The target was a bacterial VOC family protein.

Target sequence: MLDIEKVDHVGIRVRDKAVSIAFYERLGFRTLSDSGFEQGHPVILQHPSGVVLNLLGPSDAGGERNILMDVAEKHPGITHVSFKVASIEAAKQVLAEHGIELSGQFSYKDLRAVFIRDPDRNVIELDAYAGEEPETRTGSDGGGGYDAHP

Starting minibinder sequence: SILTEEEVLEDMEEIKQSFRNMLQNFPKDGAVNELLMNIEFMFSSKPFQELADNMTPEQKEELKKSFKEIFKELWPEHYPEFEKFMKRQSFGQ

Co-folded model of the target and the binder:
Amino acid sequence: MLDIEKVDHVGIRVRDKAVSIAFYERLGFRTLSDSGFEQGHPVILQHPSGVVLNLLGPSDAGGERNILMDVAEKHPGITHVSFKVASIEAAKQVLAEHGIELSGQFSYKDLRAVFIRDPDRNVIELDAYAGEEPETRTGSDGGGGYDAHP
Amino acid sequence: SILTEEEVLEDMEEIKQSFRNMLQNFPKDGAVNELLMNIEFMFSSKPFQELADNMTPEQKEELKKSFKEIFKELWPEHYPEFEKFMKRQSFGQ
């Protein structure tokens, strides 16, 4: 068995560096590295949760053509990324405050899902579980109730 | 997990309502391929896959028929695209 510890990062090809950085900053990402986007070096973004995105460019011609959303055939490949959030209603409020419209949403059983598109129409899903409350971990628990979550 | 027949029928009614709500909340000027993608993500979700694992082939066909009826009601101009999309759906077969 491979000793996989976590998802290290997700790579996303984007058309416009500044537009994409601004979008992901509204989601709470910050730039860790920006050393040569036009020369094929990724812009590295990190969220306070530890999630890392690599923005890759340059994109070839036509910013309107997304490899998933503009192709009629269903080719094998990664279709989207899903981020787990604590509250779907809080997430929707943050999205609205930043002018980010939902491209879809549904609820079924305990799952609450919303979908958004980045500036290149890459698919981002946000999921919360309404019937699941995370246990609160404090230093007073003593039973291993705290950790540095990755 | 294993569901009783009554639980399967109740969950089938719930997913039909969830599907209806998704279609009703989708913007009227939105692209049909985006709506179909959102539906595909619903069908690939863990809670739906758990329902699908407990449905008989007859129940799966009944559910597909219901989704077609709901889509035709709410988005009739795009029903041909949805019908083609539904031919690809196996519901976990």
């Amino acid at each position: 068995m491979l000793d996989i510890e976590k998802v290290d990062h997700v790579g996303i090809r984007v058309r416009d560096k500044a537009v994409s950085i601004a979008f992901y900053e509204r989601l709470g990402f910050r730039t860790l590295s920006d050393s040569g986007f036009e020369q094929g070096h990724p812009v590295i973004l990190q969220h306070p949760s530890g999630v890392v995105l690599n923005l890759l460019g340059p994109s070839d011609a036509g910013g309107e053509r997304n490899i998933l959303m503009d192709v009629a055939e269903k080719h094998p490949g990664i279709t989207h990324v899903s981020f787990k959030v604590a509250s779907i209603e809080a997430a929707k409020q943050v999205l609205a405050e930043h002018g980010i419209e939902l491209s879809g949403q549904f609820s079924y059983k305990d799952l609450r899902a919303v979908f958004i598109r980045d500036p290149d129409r890459n698919v981002i899903e946000l999921d919360a579980y309404a019937g699941e409350e995370p246990e609160t971990r404090t230093g007073s628990d003593g039973g291993g109730g705290y950790d540095a979550h990755p | 997990s294993i569901l009783t027949e009554e639980e399967v029928l109740e969950d089938m009614e719930e997913i039909k309502q969830s599907f209806r709500n998704m279609l009703q909340n989708f913007p009227k000027d939105g692209a049909v391929n985006e709506l179909l993608m959102n539906i595909e993500f619903m069908f690939s979700s863990k809670p739906f896959q758990e329902l699908a694992d407990n449905m008989t082939p007859e129940q799966k066909e009944e559910l597909k028929k219901s989704f077609k009826e709901i889509f035709k009601e709410l988005w009739p101009e795009h029903y041909p695209e949805f019908e083609k999309f539904m031919k690809r759906q196996s519901f976990g077969q």

All structures and effects on binding described here were computed by structure prediction, and none was measured.

## Variant D11L+F41M

The binder's Asp11 formed a salt bridge with target Lys109, while its Phe41 rested against target Thr79, His80, Phe115 and Val123. Bearing D11L+F41M, the binder was predicted to bind about as strongly as before, and the starting design remained the running best. Leu11 lost the salt bridge, but binder Glu50 formed one with Lys109, perhaps compensating. Met41 covered much the same patch as the ring, exchanging Thr79 for Glu125.

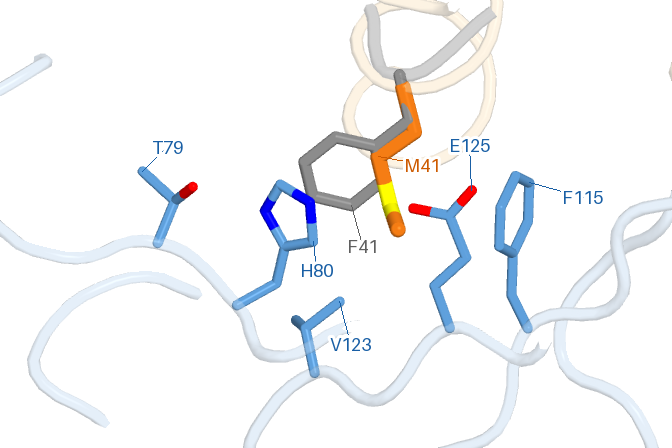
F41M near target His80, Phe115 and Val123, with the old side chain gray, the new one orange and target residues blue. Here and below, any dashes link polar atoms that lie close in one sampled model; the text counts only contacts that most of the models share.

## Variant D29G+W75F

Asp29 and Trp75, both in binder loops, had no persistent contact with the target. With D29G+W75F, the complex was expected to be about as stable as before. The new residues also stayed clear of the interface, which probably explained the tolerance.

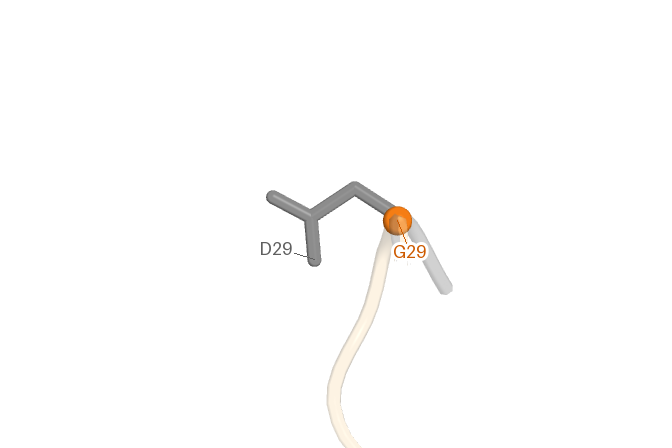
D29G, with no target residue near enough to draw.

## Variant E14R+L51Y

Binder Glu14 lay against target Tyr108 and held Lys109 through a salt bridge and a backbone hydrogen bond; binder Leu51 only grazed Tyr108. The predicted change in binding for E14R+L51Y was a large decrease. No reliable binding arrangement emerged. Arginine would plausibly repel Lys109, although the bulkier Tyr51 may also have contributed.

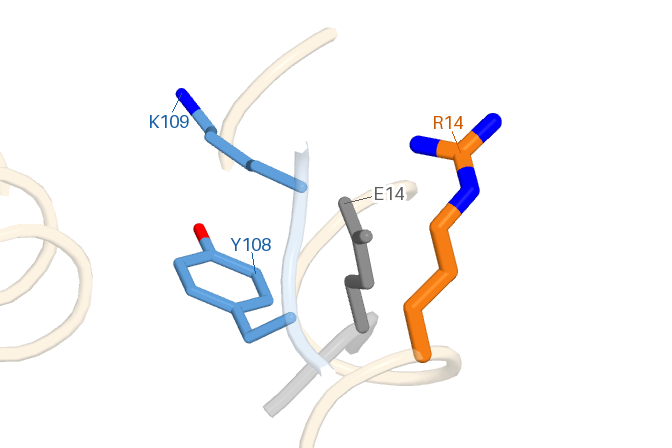
E14R beside target Tyr108 and Lys109.

## Variant M42L+E50V

Met42, in the binder's second helix, contacted target Phe106, whereas Glu50 had no lasting partner. Carrying M42L+E50V, the binder was predicted to bind more strongly, and this variant became the running best. Leu42 retained Phe106, and Val50 made no steady contact. Elsewhere, binder Ser18 settled against Tyr108, and binder Glu34 left Met69 to hydrogen-bond with Ser103. The less flexible leucine may have fitted the aromatic ring better, but the two replacements were not tested separately.

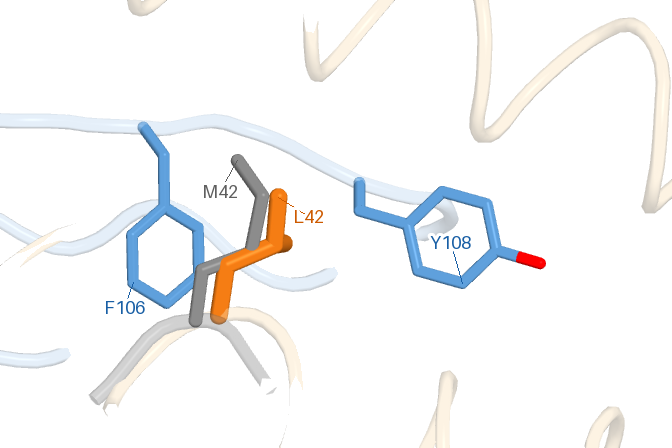
M42L beside target Phe106 and Tyr108.

## Variant M37W+L42F

In the running best, binder Met37 touched target Met69 and Val123, and Leu42 touched Phe106. Once the binder acquired M37W+L42F, the modelled complex was less stable. Trp37 reached Leu68, Met69, Lys74 and Thr79, and Phe42 stayed on Phe106, but the binder shifted, breaking hydrogen bonds from its Asp11 and Glu14 to target Tyr108 and Lys109. The added bulk probably displaced the first helix.

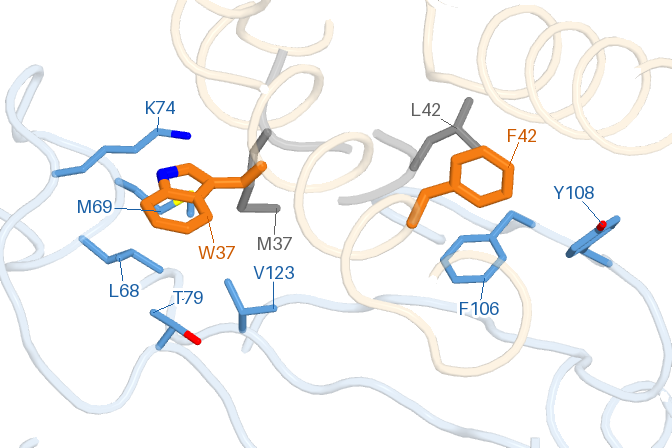
M37W+L42F among target Leu68, Met69, Lys74, Thr79, Phe106 and Val123.

## Variant S18M+S45P

Binder Ser18 hydrogen-bonded to the backbone of target Ser107 and touched Tyr108, while Ser45, in a binder loop, lay against Phe106. For S18M+S45P, the computed effect was a large loss of binding. The binder could no longer be placed with confidence. Methionine lacks the hydroxyl and needs more room, and proline could have distorted the loop; either might have been responsible.

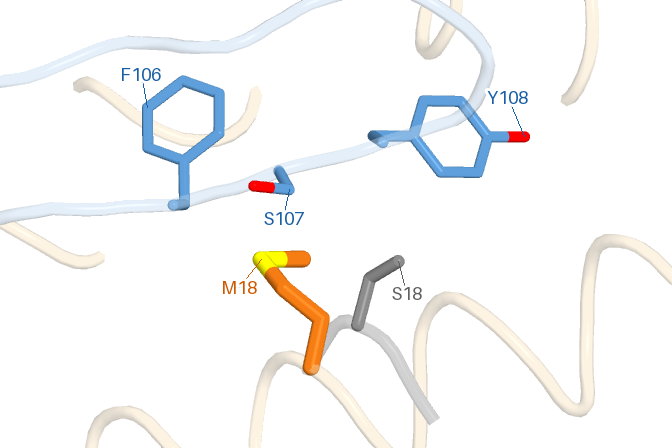
S18M near target Phe106, Ser107 and Tyr108.

## Variant D11Q+F41L

Binder Asp11 paired with target Lys109, and Phe41 lay on His80, Phe115 and Val123. Bearing D11Q+F41L, the binder was predicted to bind far less strongly. Gln11 formed no salt bridge, Leu41 lost Val123, and binder Glu14 lost its hydrogen bond to Lys109. Because the charge at position 11 had been removed without evident cost in D11L+F41M, leucine's shorter reach at 41 was a plausible cause, though the backgrounds differed and Glu50 was no longer available to compensate.

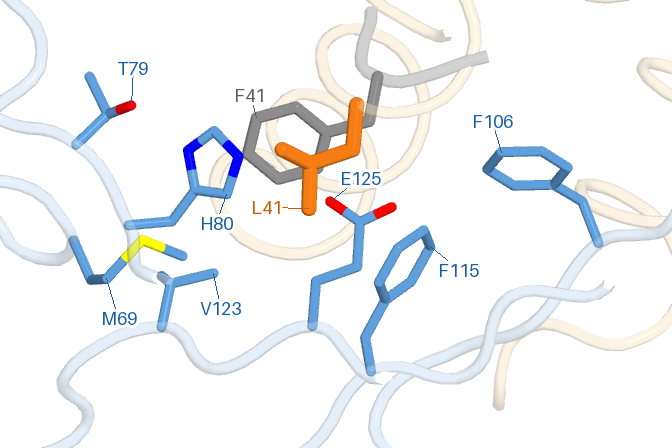
F41L near target His80, Phe115 and Val123.

## Variant M22Q+L42M

The binder's Met22 and Leu42 both leaned on target Phe106. With M22Q+L42M, the complex was expected to be less stable. Met42 kept the contact, but Gln22 merely brushed Gln105 and Phe106. A polar amide probably suited the ring poorly, and restoring methionine at 42 may also have undone the earlier gain.

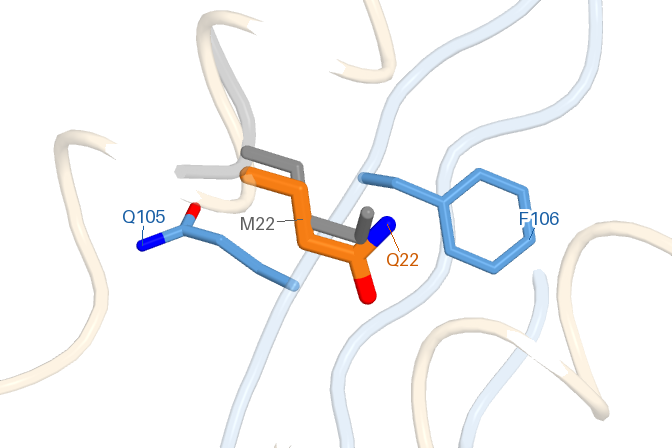
M22Q beside target Gln105 and Phe106.

## Variant F48M+L51E

In the binder's third helix, Phe48 rested on target Tyr108, which Leu51 scarcely reached. The predicted change in binding for F48M+L51E was a decrease. Met48 still touched Tyr108 and Glu51 hydrogen-bonded to it, yet binder Asp11 lost its backbone hydrogen bond to that residue and its packing against Lys109. The new polar contact apparently did not make up for disturbing the tyrosine's surroundings.

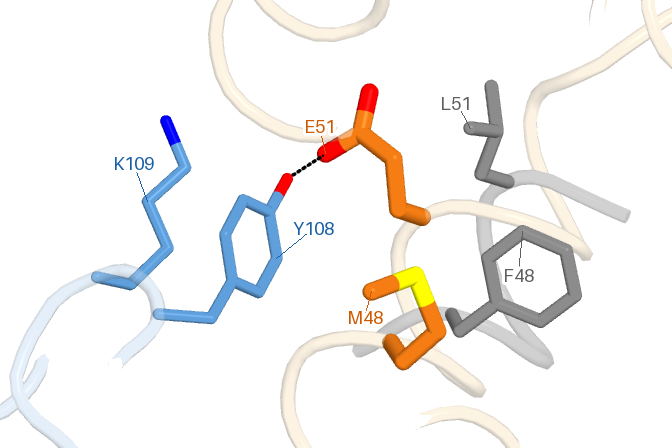
F48M+L51E beside target Tyr108 and Lys109.

## Variant I39A+F91W

Neither Ile39, in the binder's second helix, nor Phe91, near its C-terminus, engaged the target consistently. Carrying I39A+F91W, the binder had essentially unchanged predicted affinity. Ala39 and Trp91 were likewise out of contact, so their altered sizes presumably mattered little to the interface.

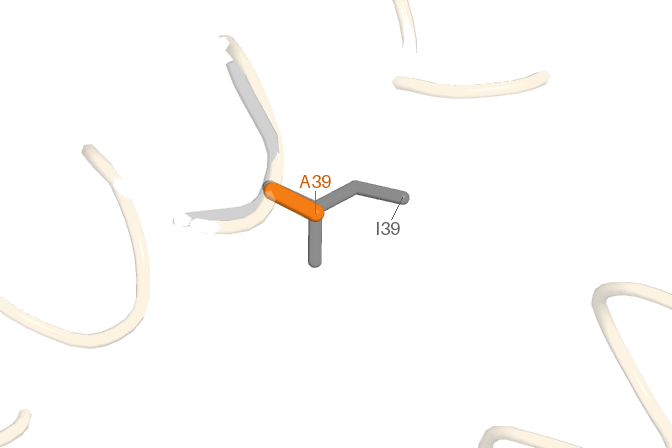
I39A, with no target residue within drawing range.

## Variant L42F+L51Y

Binder Leu42 sat against target Phe106, and Leu51 at the margin of Tyr108. Once the binder acquired L42F+L51Y, the modelled complex was far less stable. Phe42 touched both target rings, while Tyr51 remained marginal. The binder shifted, and its Asp11 and Glu34 lost hydrogen bonds to Tyr108 and Ser103, respectively. A shift had also accompanied M37W+L42F, suggesting that phenylalanine was too large here, although Tyr51 had itself appeared in a much weakened prediction.

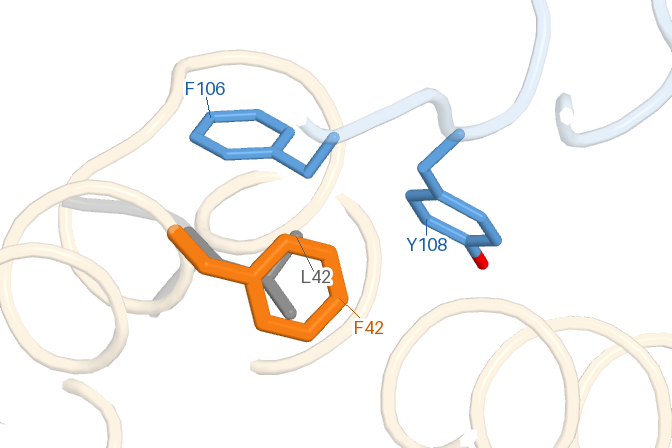
L42F beside target Phe106 and Tyr108.

## Variant H78W+E81Q

His78 and Glu81, in the binder's fifth helix, had no regular target partners. For H78W+E81Q, the computed change in binding was negligible. Trp78 and Gln81 found no partners either, consistent with this part of the helix lying outside the interface.

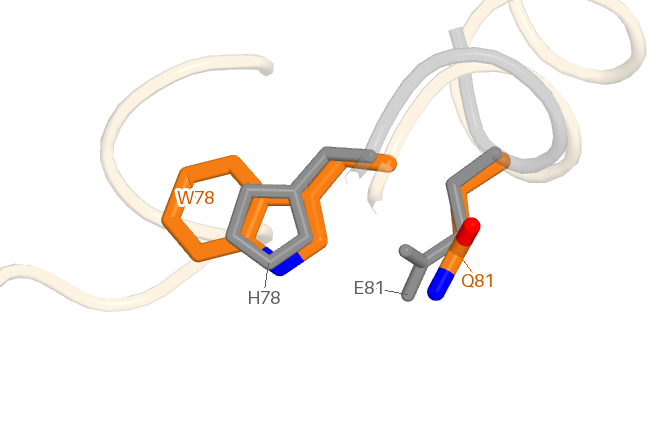
H78W+E81Q, with no target residue close enough to show.

## Variant E34M+F41Y

Binder Glu34, although near the like-charged target Asp70, formed salt bridges with Arg117 and Arg121 and a hydrogen bond with Ser103. Binder Phe41 occupied the His80, Phe115 and Val123 patch. Bearing E34M+F41Y, the binder was predicted to bind much more weakly. Met34 touched Arg117 and Val123 without any charge pairing, and Tyr41 moved to Phe106 and Leu111, hydrogen-bonding with Asp127. Binder Asn38 also lost its bond to Ser103. Both the missing charge and the hydroxyl's need for a polar partner may have unseated the second helix.

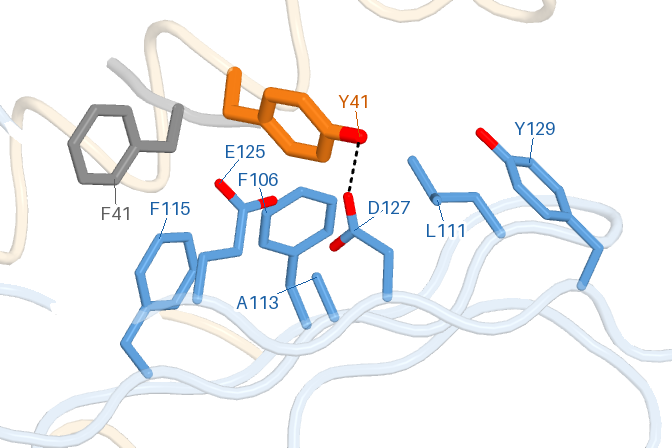
F41Y near target Phe106, Leu111, Phe115 and Asp127.

## Variant E6K+Q24E

Glu6 and Gln24 lay in the binder's first helix without stable target contacts. With E6K+Q24E, the complex was expected to be roughly as stable as before. Lys6 and Glu24 remained unengaged, so these changes of charge were probably too remote to matter.

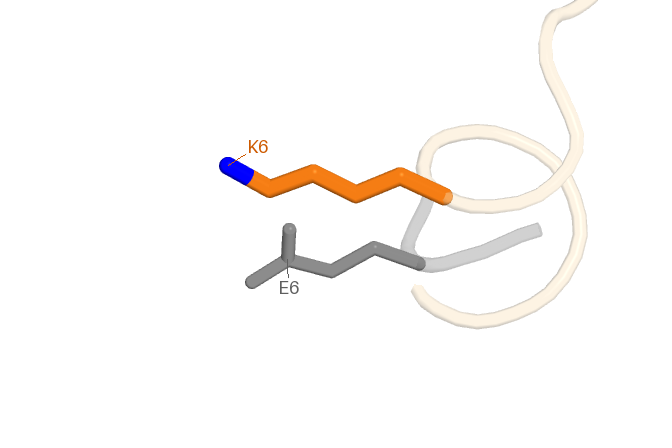
E6K, with no target residue nearby to draw.

## Variant S18H+L42F

Binder Ser18 bonded to the backbone of target Ser107 beside Tyr108, and Leu42 contacted Phe106. The predicted change in binding for S18H+L42F was a large decrease. As with S18M+S45P, no dependable model of the complex resulted. This suggested that position 18 had room only for a small residue, though Phe42 was also a likely liability.

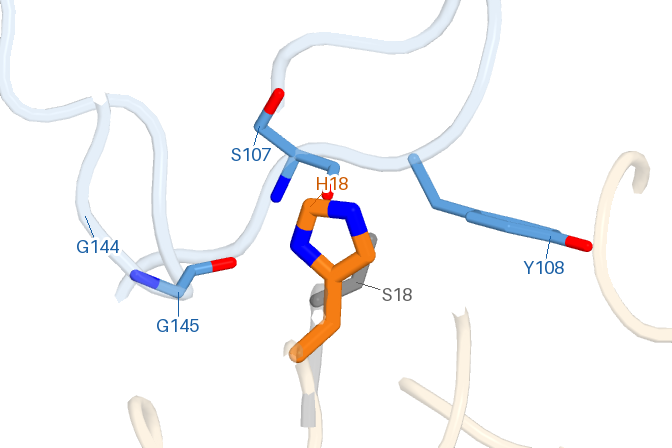
S18H near target Ser107, Tyr108, Gly144 and Gly145.

## Variant E34N+F48Y

Binder Glu34 engaged target Ser103, Arg117 and Arg121, while Phe48 lay on Tyr108. Carrying E34N+F48Y, the binder was predicted to bind less strongly. Tyr48 preserved the ring contact, but Asn34 kept only a hydrogen bond to Arg117. Together with E34M+F41Y, this suggested that pairing with the arginines outweighed any repulsion from Asp70, although an effect of Tyr48 could not be excluded.

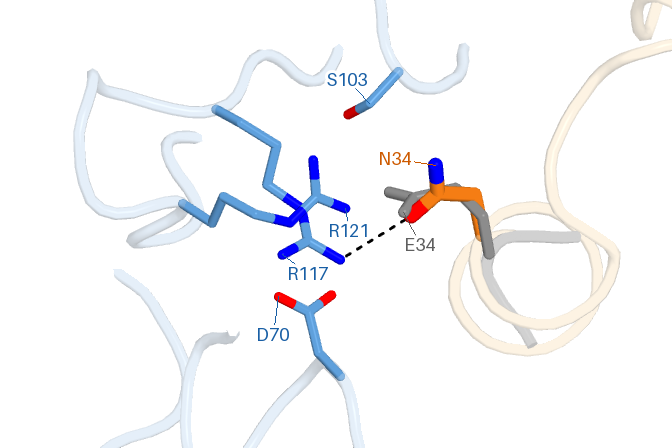
E34N among target Asp70, Ser103, Arg117 and Arg121.

## Variant N21D+A31S

Asn21, in the binder's first helix, and Ala31, in the following loop, made no sustained target contact. Once the binder acquired N21D+A31S, the modelled complex was more stable, and this variant became the running best. Neither new residue engaged the target steadily, although binder Asn33 regained a hydrogen bond to the backbone of Met69. That bond had also appeared in variants with weaker predicted binding, so the contacts did not explain the gain.

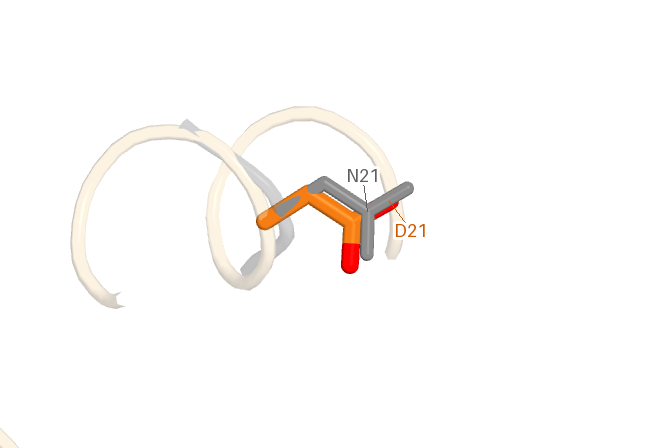
N21D, with no target residue close enough to be drawn.

## The resulting design and the target's preferences

The best design overall carried N21D+A31S+M42L+E50V. Its interface was modelled with confidence, and its predicted binding was far stronger than that of the starting design.

Final sequence: SILTEEEVLEDMEEIKQSFRDMLQNFPKDGSVNELLMNIEFLFSSKPFQVLADNMTPEQKEELKKSFKEIFKELWPEHYPEFEKFMKRQSFGQ

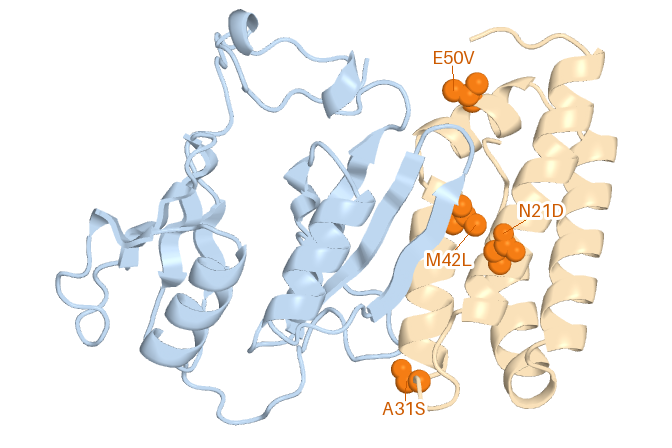
The final complex, with the target pale blue, the binder pale orange and the side chains that differ from the start as orange spheres.

Because replacements came in pairs, preferences at single positions remained inferences. The predictions favored a binder that surrounded the target strand bearing Phe106 and Tyr108 with closely fitting, mostly nonpolar side chains: Met22 and Leu42 on Phe106, and Ile15, Pro47 and Phe48 on Tyr108. They also favored a small hydrogen-bonding serine at binder position 18, against the backbone of target Ser107.

On the binder's second helix, the models preferred Met37 against target Met69 and Val123, and phenylalanine at 41 against His80, Phe115 and Val123, with methionine apparently tolerated there. Acidic residues suited the target's basic sites, with Glu14 facing Lys109 and Glu34 facing Arg117 and Arg121; the charge of Asp11 seemed more dispensable, at least while Glu50 was present.

The predictions disfavored variants with larger residues at binder positions 18, 37 or 42, tyrosine or glutamate at 51, leucine or tyrosine at 41, a polar residue at 22, a positive charge at 14, or a neutral residue at 34. Positions away from the interface mostly accepted replacement, whereas added bulk within it tended to cost existing hydrogen bonds even when it created new contacts.